# Fitting a helical minibinder to a Blastopirellula protein

A phenylalanine stands out at one end of this binding site, its aromatic ring beside a helical surface of alanines, aliphatic side chains and scattered charges. It belongs to the target, an RNA polymerase alpha subunit C-terminal domain-containing protein from Blastopirellula.

Target sequence: MTRITAAQAAVVARQIELQLAQGNFSAADDILTRCVEEVRNQRRELCAEYATPREVPLARLSLEPQVVNALEKCQITKVGDLQGITYEDLLEVPTMGPTRASELRDSVRQLFRDFKTRSFEQAL

Starting binder, 70 residues: PSKKEMKRRPLIALKRAILVVKESIGDKEAMDVMKKAMLKIAKKAGKKVEKELKKFIKKVDAEMAAEMNN

Backbone model:
């Protein structure tokens, strides 16, 4: 929801193919614009539900279910539970390889950026 | 002005589709799906379009690999 999944990518790609086959280049661009706006809107809504990024459950970050489940078995259920956990620690979690650990890190970094953006907009 | 350019350059739309997934922090599978789909469209559009899109995808892959490097 806060990122594009493979299923969403397939749907968007099919819609673009249809529009380009009909010569509708502007419509193909509109599809992409709406996709970006929806992801941004989902991120804003997520930030509005929580006072701090540390309170956000990992299940809300659009991570693979296997990643969320593996971290829950380690009693890591929200972003704040990652405090003090290194990248190397993540690689020791079953099912966590370098790709999945990097995606988790990137998702958390984006969440902190989203909350920072919220604070700047509220100060205006 | 940009609408006419978009109608003359379907390659721009294909590149943007790949960038949208990248900028939305799409996972590796989502990127693979979009890259394959856009290459399929580019192949139908012609060898020149396909060649340019492959070049662009190689650039994007290199940028993503550099971002993962610690």
């Amino acid at each position: 929801m806060t990122r594009i999944t493979a299923a969403q990518a397939a749907v968007v790609a099919r819609q673009i193919e249809l529009q380009l086959a009909q010569g509708n280049f502007s419509a193909a661009d509109d599809i992409l614009t709406r996709c970006v706006e929806e992801v941004r809107n989902q991120r804003r809504e997520l930030c509005a539900e929580y006072a701090t990024p540390r309170e956000v459950p990992l299940a809300r970050l659009s991570l693979e279910p296997q990643v969320v489940n593996a971290l829950e078995k380690c009693q890591i259920t929200k972003v704040g539970d990652l405090q003090g956990i290194t990248y190397e620690d993540l690689l020791e979690v079953p099912t966590m390889g370098p790709t999945r650990a990097s995606e988790l890190r990137d998702s958390v970094r984006q969440l902190f950026r989203d909350f920072k953006t919220r604070s700047f907009e509220q100060a205006l | 002005p940009s609408k006419k350019e978009m109608k003359r350059r379907p390659l721009i739309a294909l590149k943007r589709a790949i960038l949208v997934v990248k900028e939305s922090i799409g996972d590796k599978e989502a990127m693979d799906v979009m890259k394959k789909a856009m290459l399929k469209i580019a192949k139908k559009a012609g060898k020149k379009v396909e060649k340019e899109l492959k070049k662009f995808i190689k650039k994007v892959d290199a940028e993503m690999a550099a971002e993962m490097n610690n």

The binder's helix 1 runs from that phenylalanine, target F25, past L32 and V36 to R43. Its helix 2 follows the target from T5 to E17. Each candidate is made from the template, the best design so far, and compared with it. Every structure and verdict here reflects how a prediction model sees the interface, and none is a laboratory measurement.

## M6I+G26N+A30R+I41P

What happens when M6I+G26N+A30R+I41P alters helix 1, the following loop and helix 2 together?

Prediction: Computed binding goes down sharply. In the template, binder A30 rests on target T5 and binder I41 on target E17, while binder G26 grazes target I4 and binder M6 has no lasting partner. The candidate cannot be placed reliably. Proline may disrupt helix 2, and arginine may crowd the interface, but no single change can be blamed.

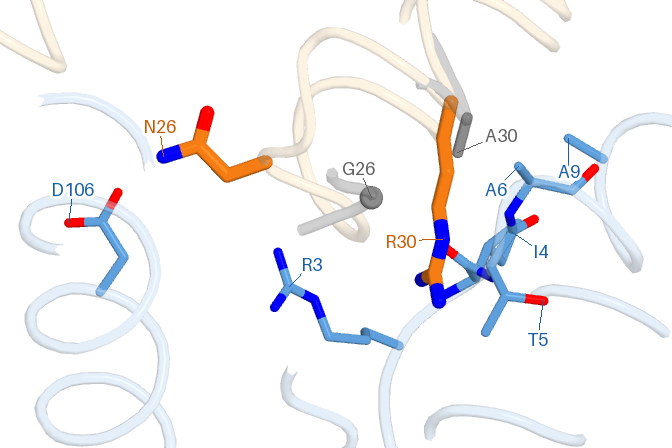
A30R and G26N laid onto the template's pose near target R3, I4, T5, A6, A9 and D106, with old side chains gray, new ones orange and target residues blue. Throughout, dashed lines are the polar contacts of just the one model drawn; only those that persist from model to model count as bonds in the text.

## S24G

Does removing a small polar side chain from the end of helix 1, as S24G does, make a difference?

Prediction: The candidate ranks about level, and the template stays. Serine touches target I4 and V39, with a backbone hydrogen bond to R43. Glycine instead bonds backbone to backbone with target I4, apparently an even trade.

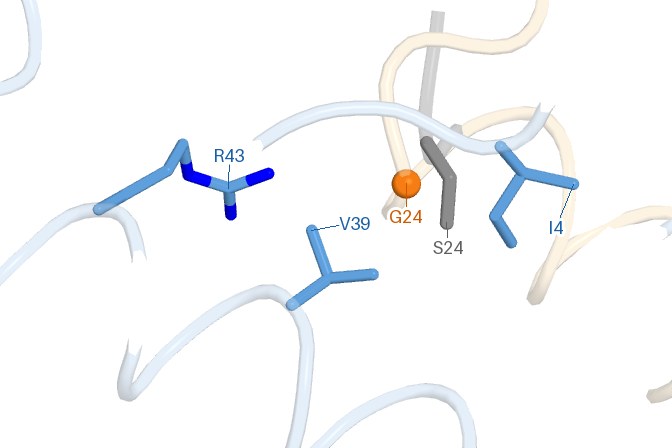
S24G with target I4, V39 and R43.

## V33M

How does helix 2 respond to the longer side chain of V33M?

Prediction: This change is predicted to be very harmful. Binder V33 sits against target A9 and A10, whereas methionine leaves the binder with no dependable placement. Alanines let helices approach closely, so there may be little room for extra length.

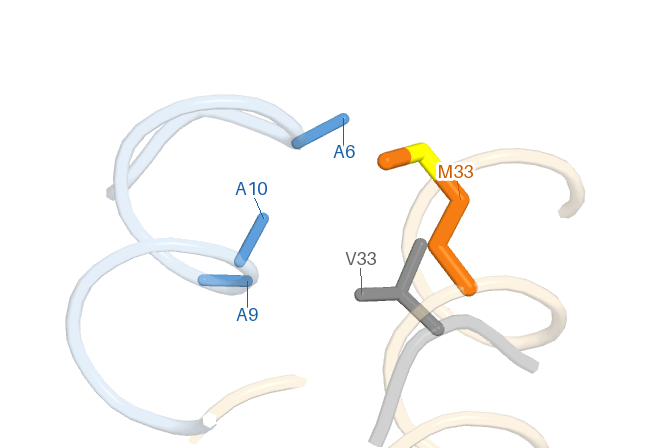
V33M with target A6, A9 and A10.

## M38I

What follows from M38I, an exchange of similarly sized hydrophobic residues in helix 2?

Prediction: The candidate ranks far lower. Binder M38 lies on target A13 and I16, and with isoleucine the complex becomes too uncertain to read. Shape probably matters here: methionine is slender and flexible, while isoleucine branches next to the backbone.

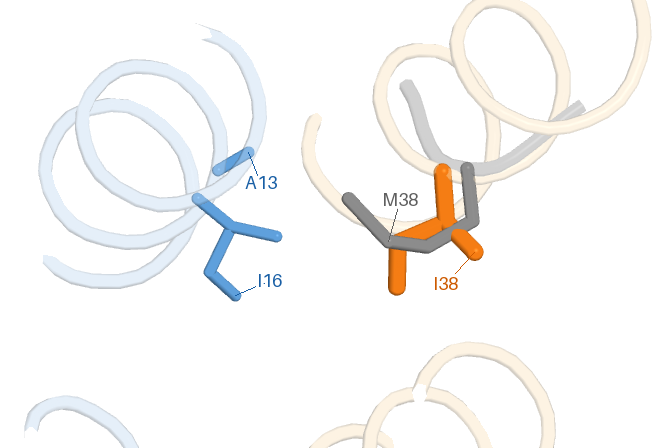
M38I laid onto the template's pose beside target A13 and I16.

## K7E+A13I+S24G+D27S

Where does K7E+A13I+S24G+D27S, spread over helix 1 and the loop, leave the design?

Prediction: Computed binding goes up, and this candidate becomes the template. Binder A13 reaches only target L20, while the larger isoleucine also meets target A28 and D29. Binder G24 again trades serine's contacts for a backbone bond with target I4. Binder D27 leans on target E103, which serine only brushes, along with R3 and I4. Binder position 7 has no stable contact either way, and binder E29 leaves target A6.

Fuller hydrophobic packing and less repulsion between acids are both plausible reasons. S24G is neutral alone, and the other changes are not separated.

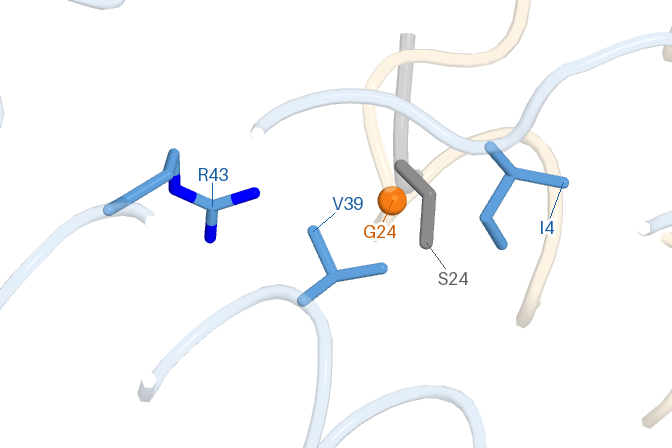
The S24G change of this candidate, with target I4, V39 and R43.

## R9L

Does it matter if R9L replaces a charge with a hydrophobic group early in helix 1?

Prediction: The change is predicted to be harmless, but brings no gain and is not kept. Both side chains lie against target F25, suggesting that leucine and the hydrocarbon stem of arginine serve the ring about equally.

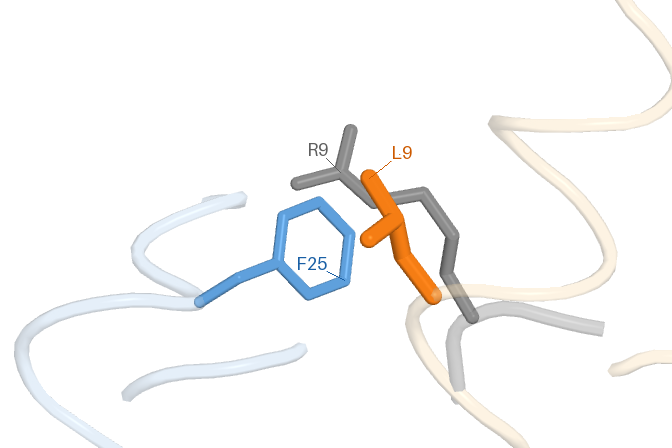
R9L with target F25.

## M68E

What does M68E do by placing an acid in helix 3?

Prediction: Computed binding holds steady, and the template is unchanged. Methionine only skims target S102, R105, D106 and R109, and glutamate finds no regular partner, so there seems little to lose. Elsewhere, binder K40 gains a salt bridge to target E17 and binder I13 loses target A28.

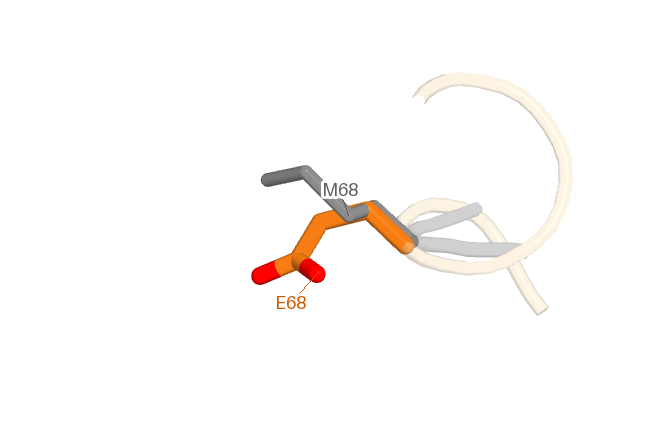
M68E with the old binder laid onto the new pose and no target residue near enough to draw.

## I41N

How does the design fare when I41N puts a polar amide in helix 2?

Prediction: It ranks about the same, so isoleucine stays. Asparagine rests on target E17 just as isoleucine does, although binder V20 slips off target V36. Beside a charged target residue, a hydrophobic side chain appears optional.

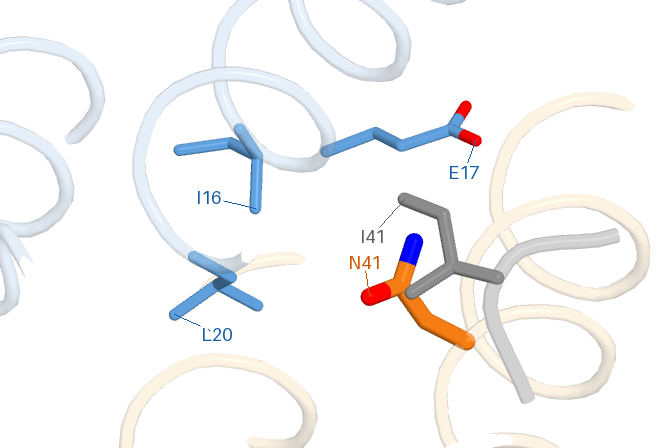
I41N with target I16, E17 and L20.

## S27G

What comes of S27G, which removes a side chain from the loop between helices 1 and 2?

Prediction: The candidate is predicted to bind more tightly and takes over as the template. Local contacts do not explain this, since serine grazes target R3, I4 and E103, and glycine grazes R3 and E103.

Glycine's backbone freedom may let the helices settle differently. Binder M6 now meets target F25, binder E29 regains target A6, and binder G24 adds a backbone hydrogen bond to target R43. In exchange, binder K28 loses its backbone bond to target E103, and binder A30 leaves target T5.

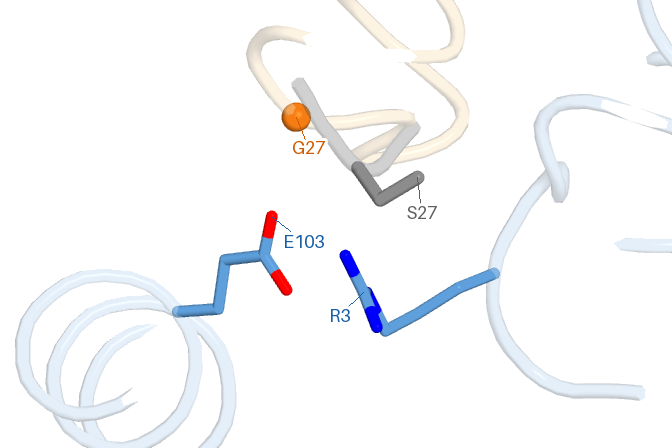
S27G with target R3 and E103.

## M6Q+R9F+E23G+V33G

What is the net effect of M6Q+R9F+E23G+V33G, which brings an amide, a ring and glycines into helices 1 and 2?

Prediction: Computed binding goes down. Binder F9 keeps arginine's contact with target F25, but binder Q6 gives up methionine's. Binder E23 touches target V36, forms a salt bridge with R40 and has a backbone bond to R43, whereas glycine merely brushes R43. Binder G33 loses valine's hold on target A9 and A10.

Nearby contacts shift both ways: binder K28 regains target E103, for example, while binder G24 loses target R43. Lost packing, a lost charge pair and helices loosened by glycine could all contribute.

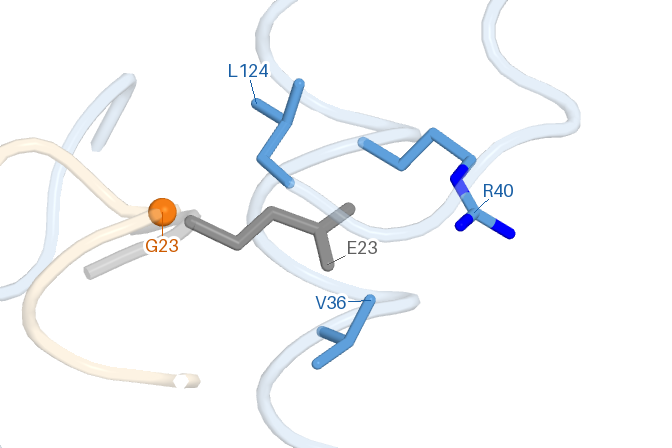
E23G with target V36, R40 and L124.

## A30Y

How does a large aromatic residue fare near the start of helix 2, in A30Y?

Prediction: This candidate is predicted to bind more weakly. Alanine lightly touches target I4, T5, A6 and A9. Tyrosine presses on I4 and A9, and binder I25 gains target I4 and V36. However, binder I13, R16 and V20 lose their packing on target L20, T33 and L32, respectively. The ring may act as a wedge that displaces helix 1.

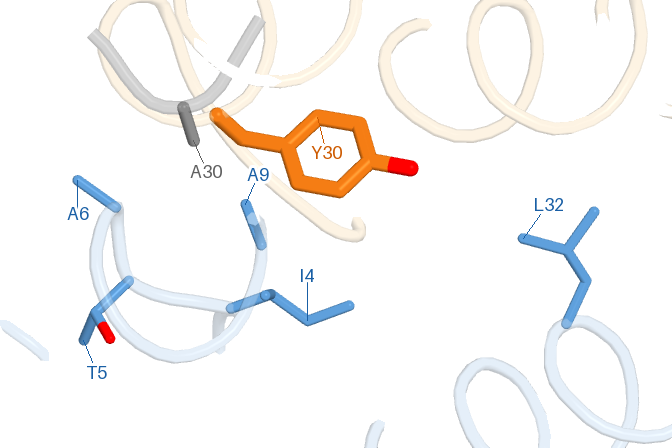
A30Y with target I4, T5, A6, A9 and L32.

## K40R

Does the target distinguish between the positive side chains exchanged by K40R in helix 2?

Prediction: The ranking hardly moves, and lysine is retained. Either residue forms a salt bridge with target E17, so the exact shape of the charged group seems unimportant.

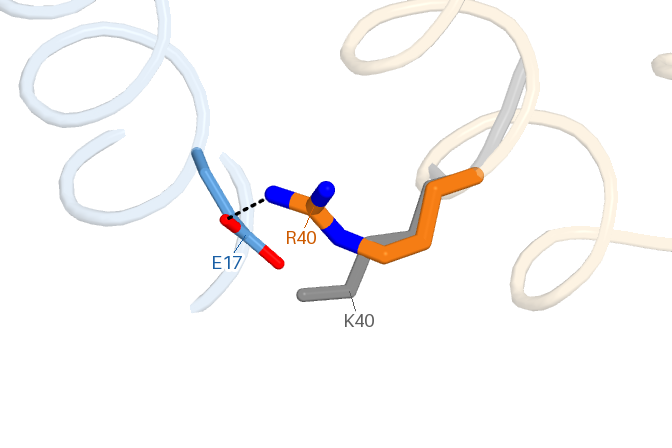
K40R with target E17.

## E29I

What happens when E29I turns an acid early in helix 2 into a branched hydrophobic residue?

Prediction: The change is predicted to be harmful. Glutamate lies on target A6. Isoleucine instead meets target T99 and E103, with a backbone hydrogen bond to the latter. Binder M6 loses target F25 and binder G24 loses its bond to target R43, suggesting that the new contacts come with a less favorable seating of the binder.

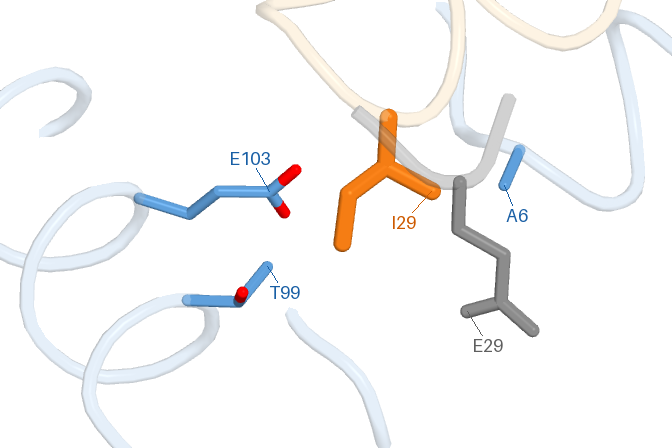
E29I with target A6, T99 and E103.

## I41H

What does I41H do by introducing an imidazole ring into helix 2?

Prediction: The candidate ranks lower. Isoleucine contacts target E17, while histidine turns to target L20. Binder K40 loses its salt bridge with target E17, although binder A30 regains target T5. Since asparagine is tolerated here in an earlier template, the ring's shape is a likelier cause than its polarity.

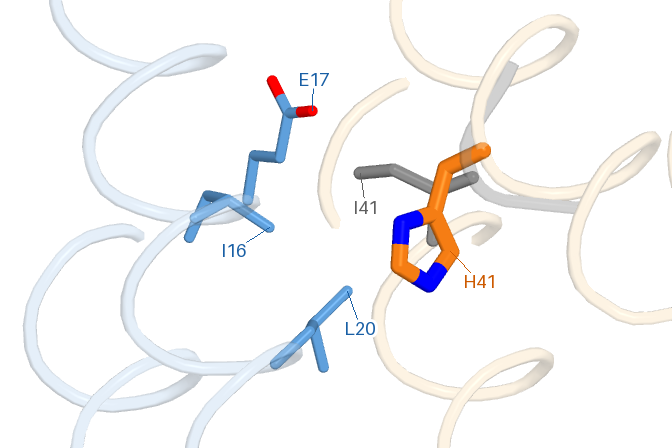
I41H with target I16, E17 and L20.

## M34F

How does M34F, which swaps a flexible chain for a ring in helix 2, affect the design?

Prediction: Computed binding drops. Phenylalanine keeps methionine's contacts with target A9, V12 and A13 and adds I16 and L32, while binder I25 gains target I4 and V39. Yet binder V20 loses target L32, and binder R16 loses both its hydrogen bond to the backbone of target D29 and its packing on T33. As with A30Y, bulk on helix 2 seems to gain contacts at the expense of helix 1.

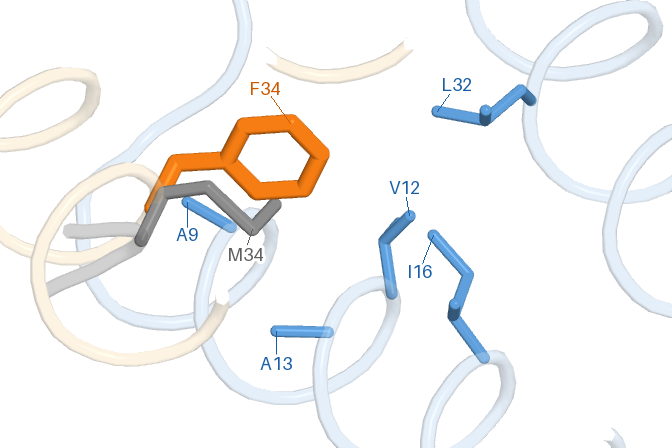
M34F with target A9, V12, A13, I16 and L32.

## G24L

What results when G24L puts a sizable hydrophobic side chain at the end of helix 1?

Prediction: The candidate ranks higher and becomes the template. Leucine keeps glycine's backbone bond with target I4, gives up the one to R43, and nestles among target I4, C35, V36 and V39. Binder V21, K28 and A30 gain contacts with target I4, E103 and A6, respectively, while binder R16, V20 and E23 each shed some packing. Leucine probably fills a hydrophobic hollow that serine and glycine are both too small to occupy.

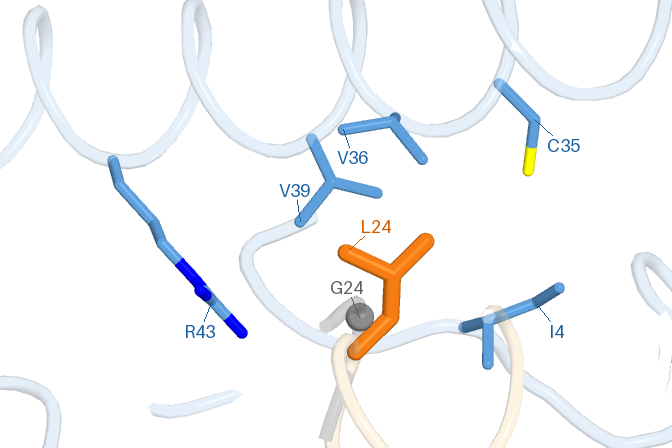
G24L with target I4, C35, V36, V39 and R43.

## The resulting design

The G24L candidate is the best overall. It differs from the start by K7E+A13I+S24L+D27G, ranks far above it, and has a confidently predicted interface.

Final binder: PSKKEMERRPLIILKRAILVVKELIGGKEAMDVMKKAMLKIAKKAGKKVEKELKKFIKKVDAEMAAEMNN

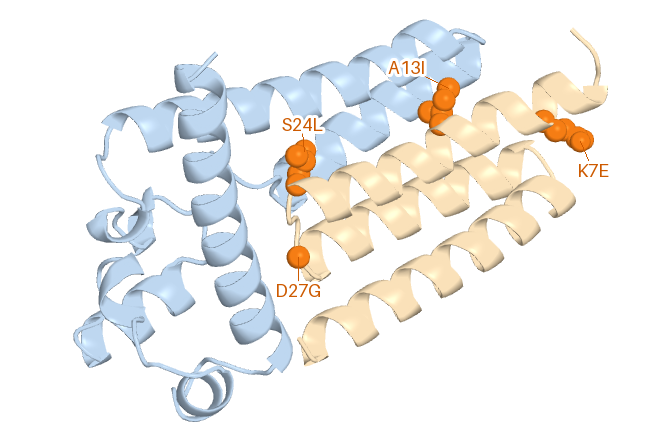
The whole final complex, with the target pale blue, the binder pale orange and side chains that differ from the start as orange spheres.

## What this target wants

Along binder helix 1, the predictions favor a hydrophobic stripe. Binder M6, R9, P10 and I13 gather around target F25, with leucine also acceptable at position 9, and binder A17 and V20 cover target L32. Binder L24 packs among target I4, C35, V36 and V39. Its benefit is seen in isolation, whereas that of I13 is only inferred from a group of changes. In the loop, glycine is favored over serine at binder position 27.

Along helix 2, they favor compact residues at binder positions 30 and 33 and flexible methionines at 34 and 38, facing the target's alanine-rich helix. Complementary charges border this core: binder R16 pairs with target D29, binder E23 with target R40, and binder K40 and K44 with target E17. Arginine also serves at binder position 40, and asparagine at 41.

The predictions disfavor the rings tried at binder positions 30, 34 and 41, methionine at 33, and isoleucine at 29 or 38. Proline or glycine within helix 2 is also suspect, though each appears only alongside other changes. Added bulk is favored where it seems to fill open space, and disfavored where it draws helix 1 away from target L32.